The target was a DUF86 domain-containing protein: MRTGKRELLDYLQDILDAIESAESFVVDMDYTAFEADEKTNFAAVRALEIVGEASKKIPPDIRREYPDLPWREMAGMRDKLSHDYFGVNLQRVFETVRRDLPPLRASIEKIVEKLKAAEGDRKG

The starting design was a 73-residue minibinder: MTIEEKKANVRVLLAAAENPESEEGFGPRNKPPDGKIESDDEDPDDVLNMSDEEYIAYLKRLLRELEEEEARQ

This is the structural model for those sequences.
């Protein structure tokens, strides 16, 4: 159970890819359209599960380095959505994608940039 | 991220953790008949391994540390 720097970047990229997918799934939708579109709401839920799963693979030392990010809440999405899928609140799913994922994406992008800069010197 | 932005983020997390009814905070918030977070790491200082009460205490401590760091700047 060992996470190297290359694996760390892969998991962070998995988070970013899932965020981009989720955001793309609901673009130009309001909640009424989202609720009615079963394929789309299943896909959005799956994307959130992927975010949570990948976040659990981030080393604890990295999570502690960025302690203002919602790591516990992200990991909880995987467990809550997968184990007891009672009363999944589709409105909360839609709001998560529209409200919460965009700033999370920006924060994760900054971590990726920082890790790449530390590995190699970037000259502008 | 500035210290002020980090504090704002932590305050949002803390408010949601202290008041589940508010529906604030990150992510879909379902009622948990089994809300445990599965983790491969047994580190008790990892937020994934904390109880709700431990997490609230941790967030309060984190906010205080950020305030102290800001005061040194």
């Amino acid at each position: 159970m060992r996470t190297g720097k290359r694996e760390l970047l892969d998991y962070l990229q998995d988070i970013l890819d899932a965020i981009e997918s989720a955001e793309s799934f609901v673009v130009d939708m309001d909640y009424t359209a989202f609720e009615a579109d079963e394929k789309t709401n299943f896909a959005a839920v799956r994307a959130l599960e992927i975010v949570g799963e990948a976040s659990k693979k981030i080393p604890p030392d990295i999570r502690r380095e960025y302690p203002d990010l919602p790591w516990r809440e992200m990991a909880g999405m995987r467990d809550k959505l997968s184990h007891d899928y009672f009363g999944v609140n589709l409105q909360r799913v839609f709001e998560t994608v529209r409200r919460d994922l965009p700033p999370l994406r920006a924060s994760i992008e900054k971590i990726v940039e920082k890790l790449k800069a530390a590995e190699g010197d970037r000259k502008g | 991220m500035t210290i002020e932005e980090k504090k704002a983020n932590v305050r949002v997390l803390l408010a949601a953790a202290e008041n589940p009814e508010s529906e604030e905070g990150f992510g879909p918030r379902n009622k948990p008949p089994d809300g445990k977070i599965e983790s491969d790491d047994e580190d008790p200082d990892d937020v994934l391994n904390m109880s709700d009460e431990e997490y609230i205490a941790y967030l309060k401590r984190l906010l205080r540390e950020l305030e102290e760091e800001e005061a040194r700047q």

The site on the target was mostly helical. It combined a nonpolar patch around Pro70, Met74, Met77 and Leu104 with basic residues such as Arg63, Arg64, Arg72 and Arg92 and acidic ones such as Asp68 and Asp79. The binder met it with two helices and the long loop between them.

All structures were computed, and the effect of each change was judged from the modelled interface rather than measured. Each design was made from, and compared with, the template, meaning the best binder up to that point.

## Design 1: positions 25 and 34

Gly25 to Asp was paired with Asp34 to Val, both in the binder's loop. The glycine backbone had hydrogen-bonded to target Arg99, while Asp34 had no stable partner. The predicted effect was negative. The binder shifted, the hydrogen bond disappeared, and binder Phe26 lost target Pro70, Glu73 and Met74. Glycine's flexibility may have helped seat the neighbouring ring.

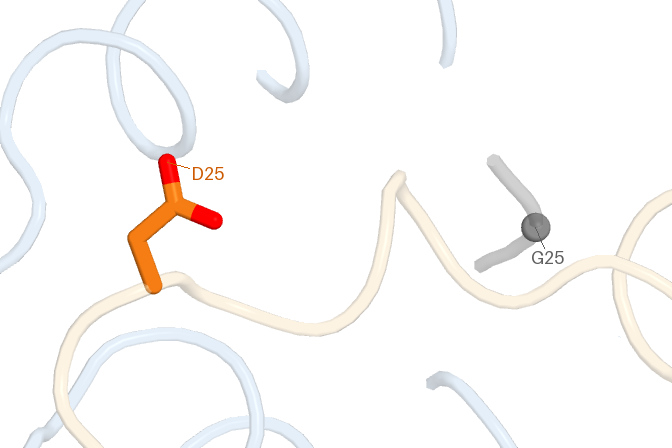
Gly25 to Asp, with the old binder overlaid on the new pose; old side chains are gray, new ones orange, and target residues, where drawn, blue. The close-ups each come from a single predicted structure, whose polar contacts are dashed; the discussion ignores those that don't recur across predictions.

## Design 2: positions 28 and 51

Pro28 to Asp replaced a loop residue resting against target Met77 and Thr96, and Ser51 to Gln changed one grazing target Arg72. The pair was predicted to impair binding. Asp28 formed a salt bridge with target Arg92, but binder Gly25 and Gly27 lost their backbone hydrogen bonds. The bridge probably could not replace proline's packing and rigidity.

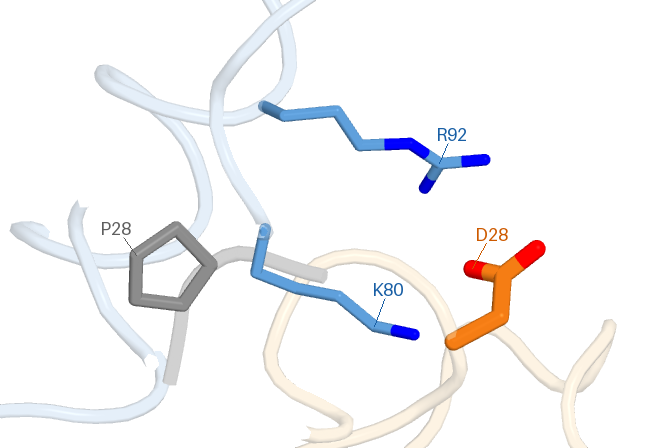
Pro28 to Asp, overlaid on the new pose, with target Lys80 and Arg92.

## Design 3: positions 26 and 46

The loop substitutions were Phe26 to Val and Asp46 to Leu. Phe26 had nestled among target Pro70, Glu73, Met74, Met77, Asp100, Leu101 and Leu104, while Asp46 touched target Pro60 and paired with Arg63. The predicted effect was strongly negative. Val26 reached only target Pro70, Glu73 and Asp100, and Leu46 made no lasting contact. Lost nonpolar burial, the lost salt bridge, or both could account for this.

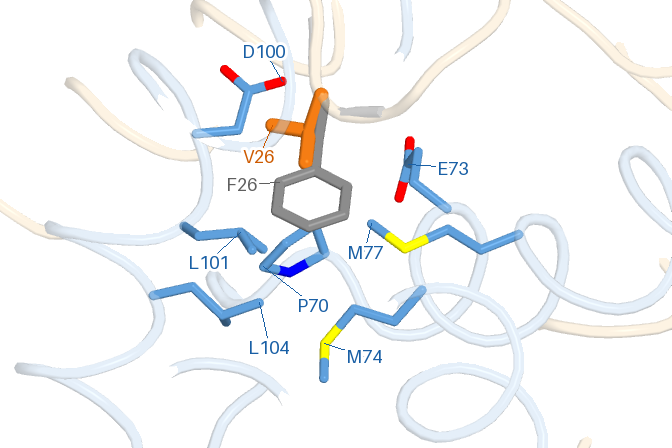
Phe26 to Val among target Pro70, Met74, Met77, Leu101 and Leu104.

## Design 4: positions 26 and 38

Phe26 to Arg put a charge at the same nonpolar patch. Glu38 to Asn changed a loop residue hydrogen-bonded to target Lys56, Asp79 and His83. Binding was predicted to suffer. The pose moved and neither new residue held on to the target, plausibly in part because burying arginine among methionines and leucines is costly.

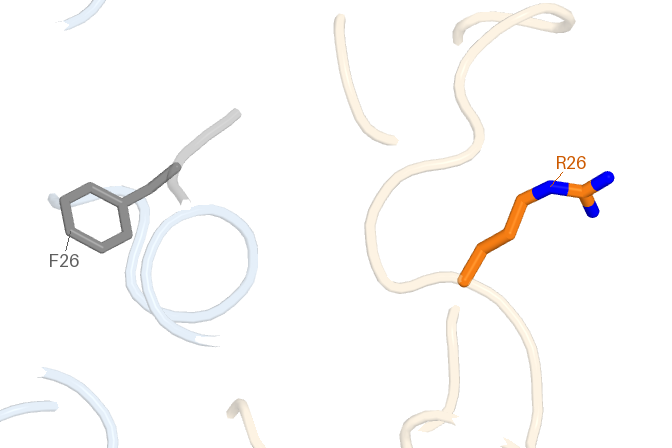
Phe26 to Arg, with the old binder overlaid on the new pose.

## Design 5: positions 36 and 43

Lys36 to Leu altered a loop residue that brushed target Asp79, and Asp43 to Glu lengthened an acid paired with target Arg64. Predicted binding was essentially unchanged, so the template stayed. Leu36 had no steady partner and Glu43 kept the salt bridge, suggesting that either acid could serve.

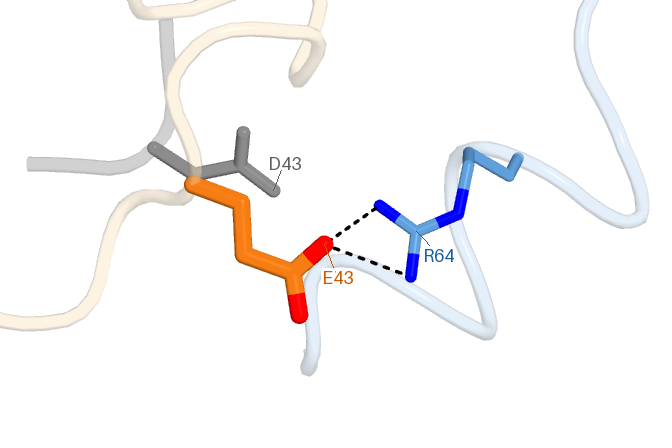
Asp43 to Glu beside target Arg64.

## Design 6: positions 37 and 51

Ile37 to Val shortened a loop side chain lying against target Arg72 and Gly76, while Ser51 to Thr enlarged one at the fringe of that arginine. The predicted effect was neutral, and neither was kept. Val37 settled against target Ala75 and Thr51 remained peripheral, so one modest packing arrangement apparently replaced another.

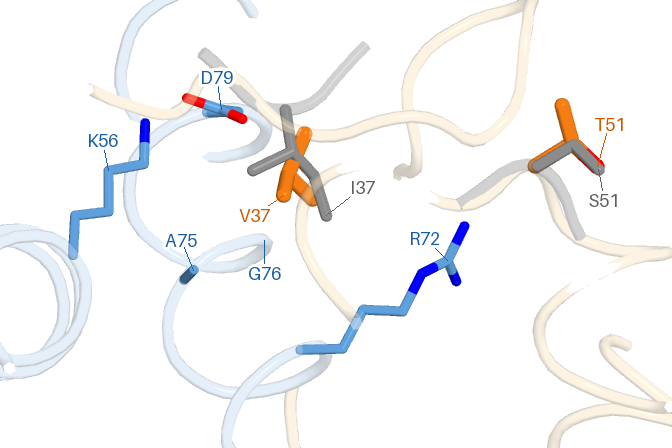
Ile37 to Val and Ser51 to Thr, with target Arg72, Ala75 and Gly76.

## Design 7: positions 29 and 30

Arg29 to Asp came with Asn30 to Trp. Both loop residues had made only glancing contact, Arg29 with target Arg92 and Asn30 with target Lys80, Gly87 and Asn89. The pair was predicted to improve binding, and this design became the template.

Asp29 formed a salt bridge with target Arg92. Trp30 lay against target Met77, Lys80, Leu81, Arg92 and Val93, hydrogen-bonding to Thr96 and the Met77 backbone. The added burial, the charge pairing or both seemingly outweighed the loss of backbone bonds from binder Gly25 and Gly27.

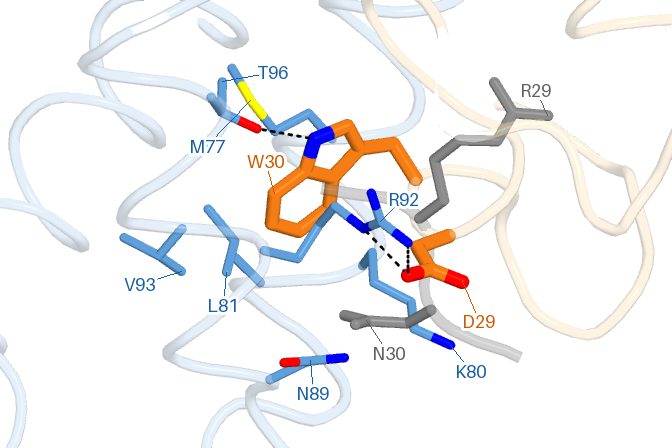
Asn30 to Trp and Arg29 to Asp, overlaid on the new pose, with target Met77, Lys80, Leu81, Arg92 and Thr96.

## Design 8: positions 23 and 35

Glu23 to Ser and Gly35 to Tyr changed loosely engaged loop residues, the first near target Arg92 and Arg99, the second near target Arg72. Together they had a negative predicted effect. The Ser23 backbone bonded to target Arg99 and Tyr35 met target Asp79 and His83, but binder Trp30 lost its backbone bond to target Met77. Replacing glycine may have strained the loop.

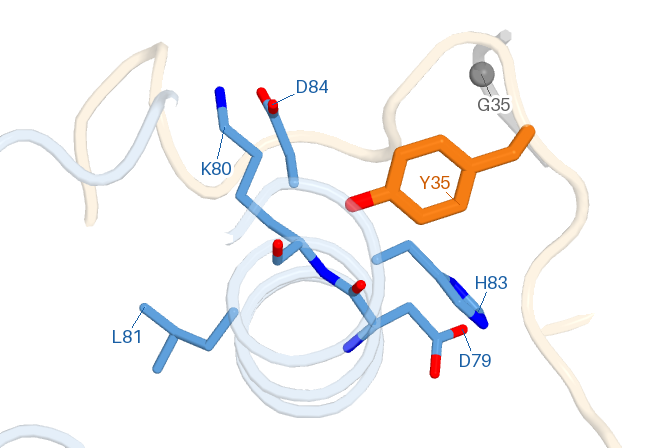
Gly35 to Tyr, overlaid on the new pose, with target Asp79, Lys80 and His83.

## Design 9: positions 10 and 29

Val10 to Ala trimmed a first-helix residue packed against target Asp68. Asp29 to Arg restored the starting residue in place of the acid paired with target Arg92. The predicted effect was positive, and both were carried forward.

Ala10 and Arg29 only skimmed the target. However, binder Gly27 regained its backbone bonds to target Arg92 and Asp100, and binder Phe26 regained target Leu101, while Trp30 left target Met77. The loop may have been better seated, and the Asp29 salt bridge appeared dispensable.

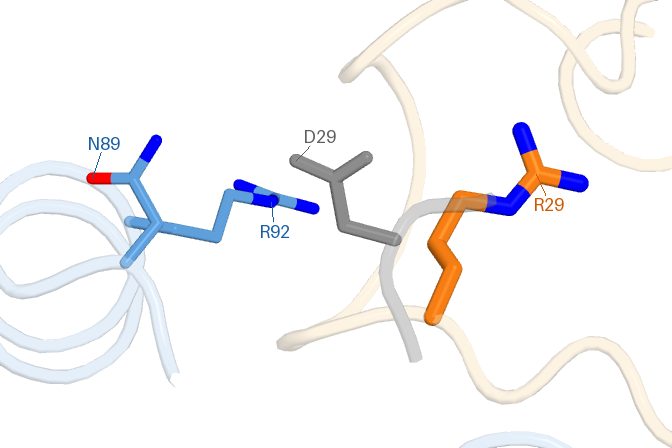
Asp29 to Arg with target Asn89 and Arg92.

## Design 10: positions 5 and 35

Glu5 to Met, in the first helix, accompanied Gly35 to Asn. Glu5 had just reached target Lys110, and Gly35 had no regular contact. This design was predicted to impair binding severely. Neither new residue engaged the target, and binder Trp30 lost the packing it had by then acquired against target Asp79 and His83. Direct contacts did not explain so large an effect, though the loop may again have needed its glycine.

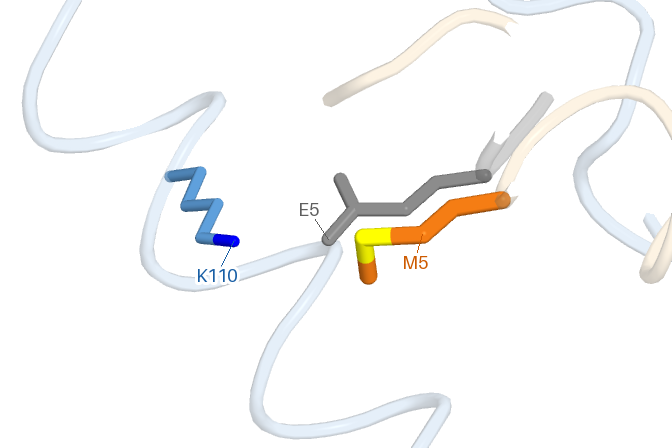
Glu5 to Met near target Lys110.

## Design 11: positions 27 and 47

The loop received Gly27 to Tyr and Val47 to Asp. Gly27 had made backbone bonds to target Arg92 and Asp100, and Val47 had both packed against and hydrogen-bonded to target Arg72. A large negative effect was predicted. Tyr27 spread across target Met77, Lys80, Leu81 and nearby residues, and Asp47 paired with target Arg63. Yet binder Pro28 lost target Met77 and Thr96, so the new ring may have displaced more useful packing.

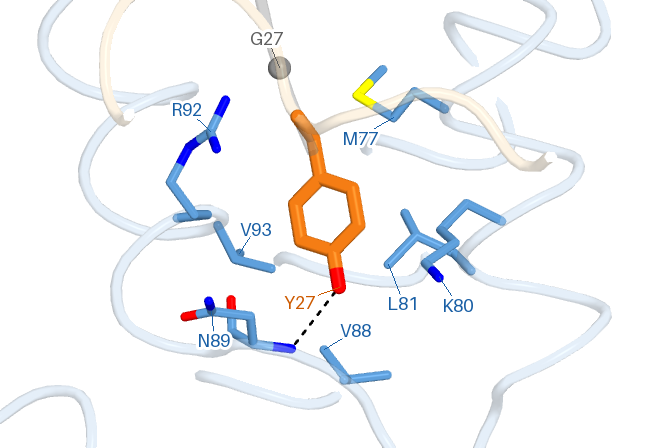
Gly27 to Tyr among target Met77, Lys80, Leu81, Asn89 and Arg92.

## Design 12: positions 9 and 23

Asn9 to Arg changed a first-helix residue hydrogen-bonded to target Asp68, and Glu23 to Tyr changed one whose backbone bonded to target Arg99. The substitutions were predicted to impair binding. Arg9 made a salt bridge with target Asp68 and a hydrogen bond to Ser107, while Tyr23 moved to target Arg92. These reasonable-looking contacts left the outcome unexplained.

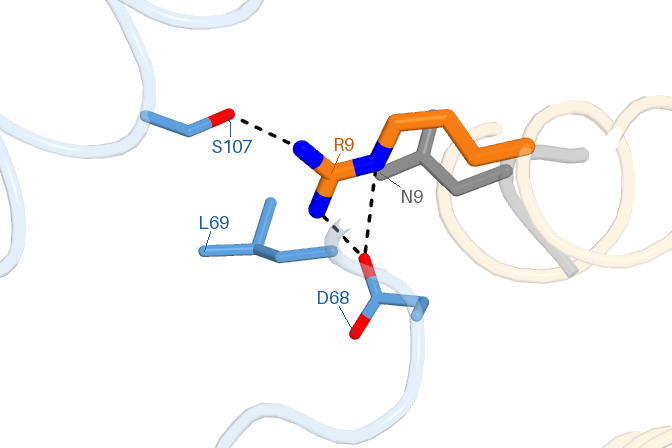
Asn9 to Arg with target Asp68, Leu69 and Ser107.

## Design 13: positions 23 and 38

Glu23 to Tyr returned, now with Glu38 to Asp. Glu23 had its backbone bond to target Arg99, while the Glu38 side chain paired with target Arg78 and hydrogen-bonded to His83. The predicted effect was negative. Tyr23 kept the Arg99 bond and leaned on target Arg92. Asp38 retained its backbone bonds but lost both side-chain partners, while staying near the like charge of target Asp79. The shorter acid probably lacked reach, although Tyr23 may also have contributed.

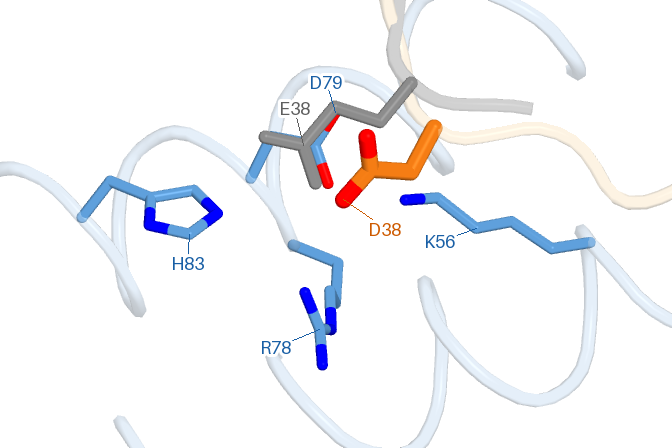
Glu38 to Asp with target Lys56, Arg78, Asp79 and His83.

## Design 14: positions 26 and 47

Phe26 to Lys replaced the ring at the nonpolar patch, and Val47 to Tyr enlarged the residue against target Arg72. Predicted binding fell sharply. Tyr47 contacted target Arg63, Arg64, Trp71 and Arg72, but the binder shifted and Lys26 found no stable partner. The tyrosine's packing apparently could not make up for vacating the patch.

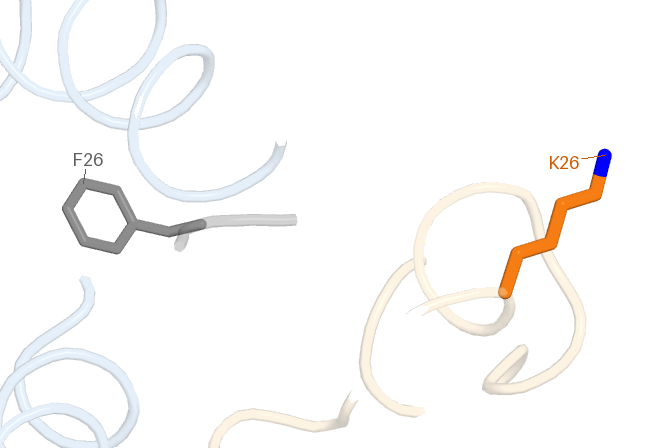
Phe26 to Lys, with the old binder overlaid on the new pose.

## Design 15: positions 31 and 41

Lys31 to Arg and Asp41 to Asn both lay in the loop. Lys31 had no consistent contact, and Asp41 rested on target Pro60. Binding was predicted to improve, and both entered the template. Arg31 stayed unengaged and Asn41 merely grazed target Pro60 and Arg63, so their contacts offered no explanation. The effect may have been indirect, since binder Trp30 gained a hydrogen bond to target Asp79 and binder Leu62 reached target Asp68.

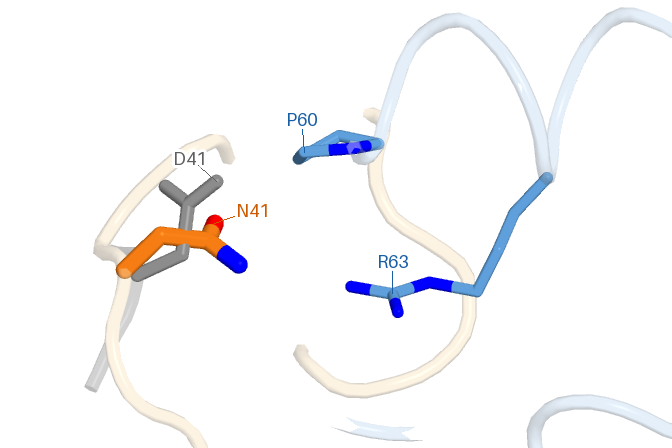
Asp41 to Asn near target Pro60 and Arg63.

## Design 16: positions 26 and 48

Phe26 to Val was combined with Leu48 to Val. The phenylalanine had covered the nonpolar patch, and Leu48, further along the loop, lay against target Lys56, Arg63 and Ala75. The predicted impairment was large. Both valines made only faint contact, and binder Gly25, Gly27 and Pro28 lost interactions too. Valine was probably too short at one or both positions.

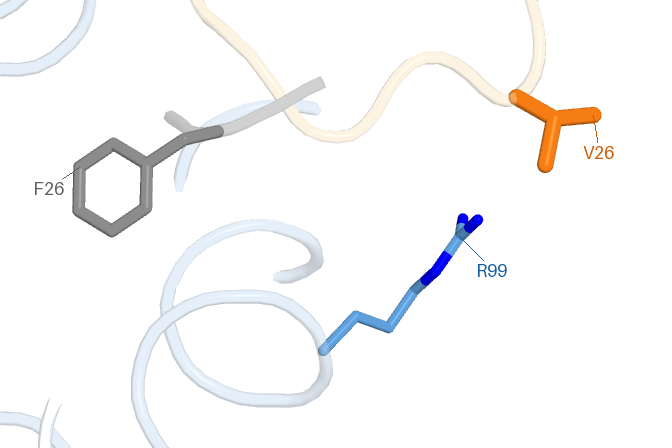
Phe26 to Val, overlaid on the new pose, with target Arg99.

## The final design and what the predictions favor

Design 15 was the best overall: MTIEEKKANARVLLAAAENPESEEGFGPRWRPPDGKIESDNEDPDDVLNMSDEEYIAYLKRLLRELEEEEARQ

It differed from the start by Val10 to Ala, Asn30 to Trp, Lys31 to Arg and Asp41 to Asn. It was predicted to bind far better, and its interface was modelled with confidence.

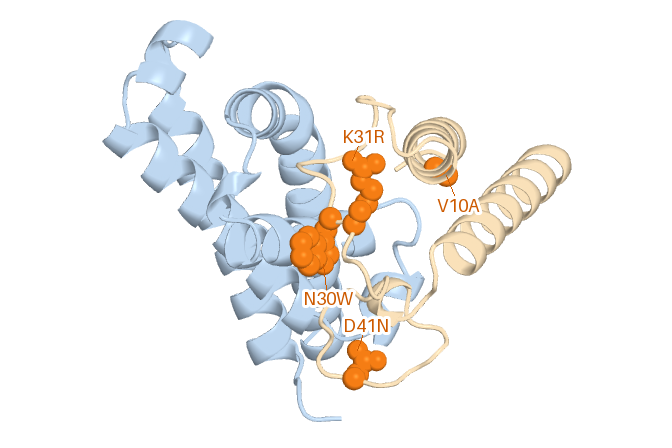
The final complex, with the target pale blue, the binder pale orange and side chains that differ from the start as orange spheres.

Substitutions always came in pairs, so preferences at single positions remained inferences. The predictions favored a large nonpolar ring at binder position 26, against target Met74, Met77 and Leu104, flanked by Gly25 and Gly27 for backbone hydrogen bonds and Pro28 for packing. They also favored designs with tryptophan at 30, beside target Asp79, Lys80 and His83, a glutamate at 38 long enough to reach target Arg78, and nonpolar Val47 and Leu48.

Around this core, binder acids at 43, 46 and 52 paired with target Arg64, Arg63 and Arg72, respectively. Binder Asn9, Leu13, Tyr55, Tyr58 and Leu62 supplied helical contacts along the target from Pro67 to Glu73. Conservative changes at binder positions 37, 43 and 51 were tolerated.

The predictions argued against shrinking or charging binder Phe26, replacing the glycines at 25, 27 or 35, shortening Glu38, or removing the acids at 23 and 46. Extra contacts alone were a poor guide, since several designs gained them and were still predicted to bind less well.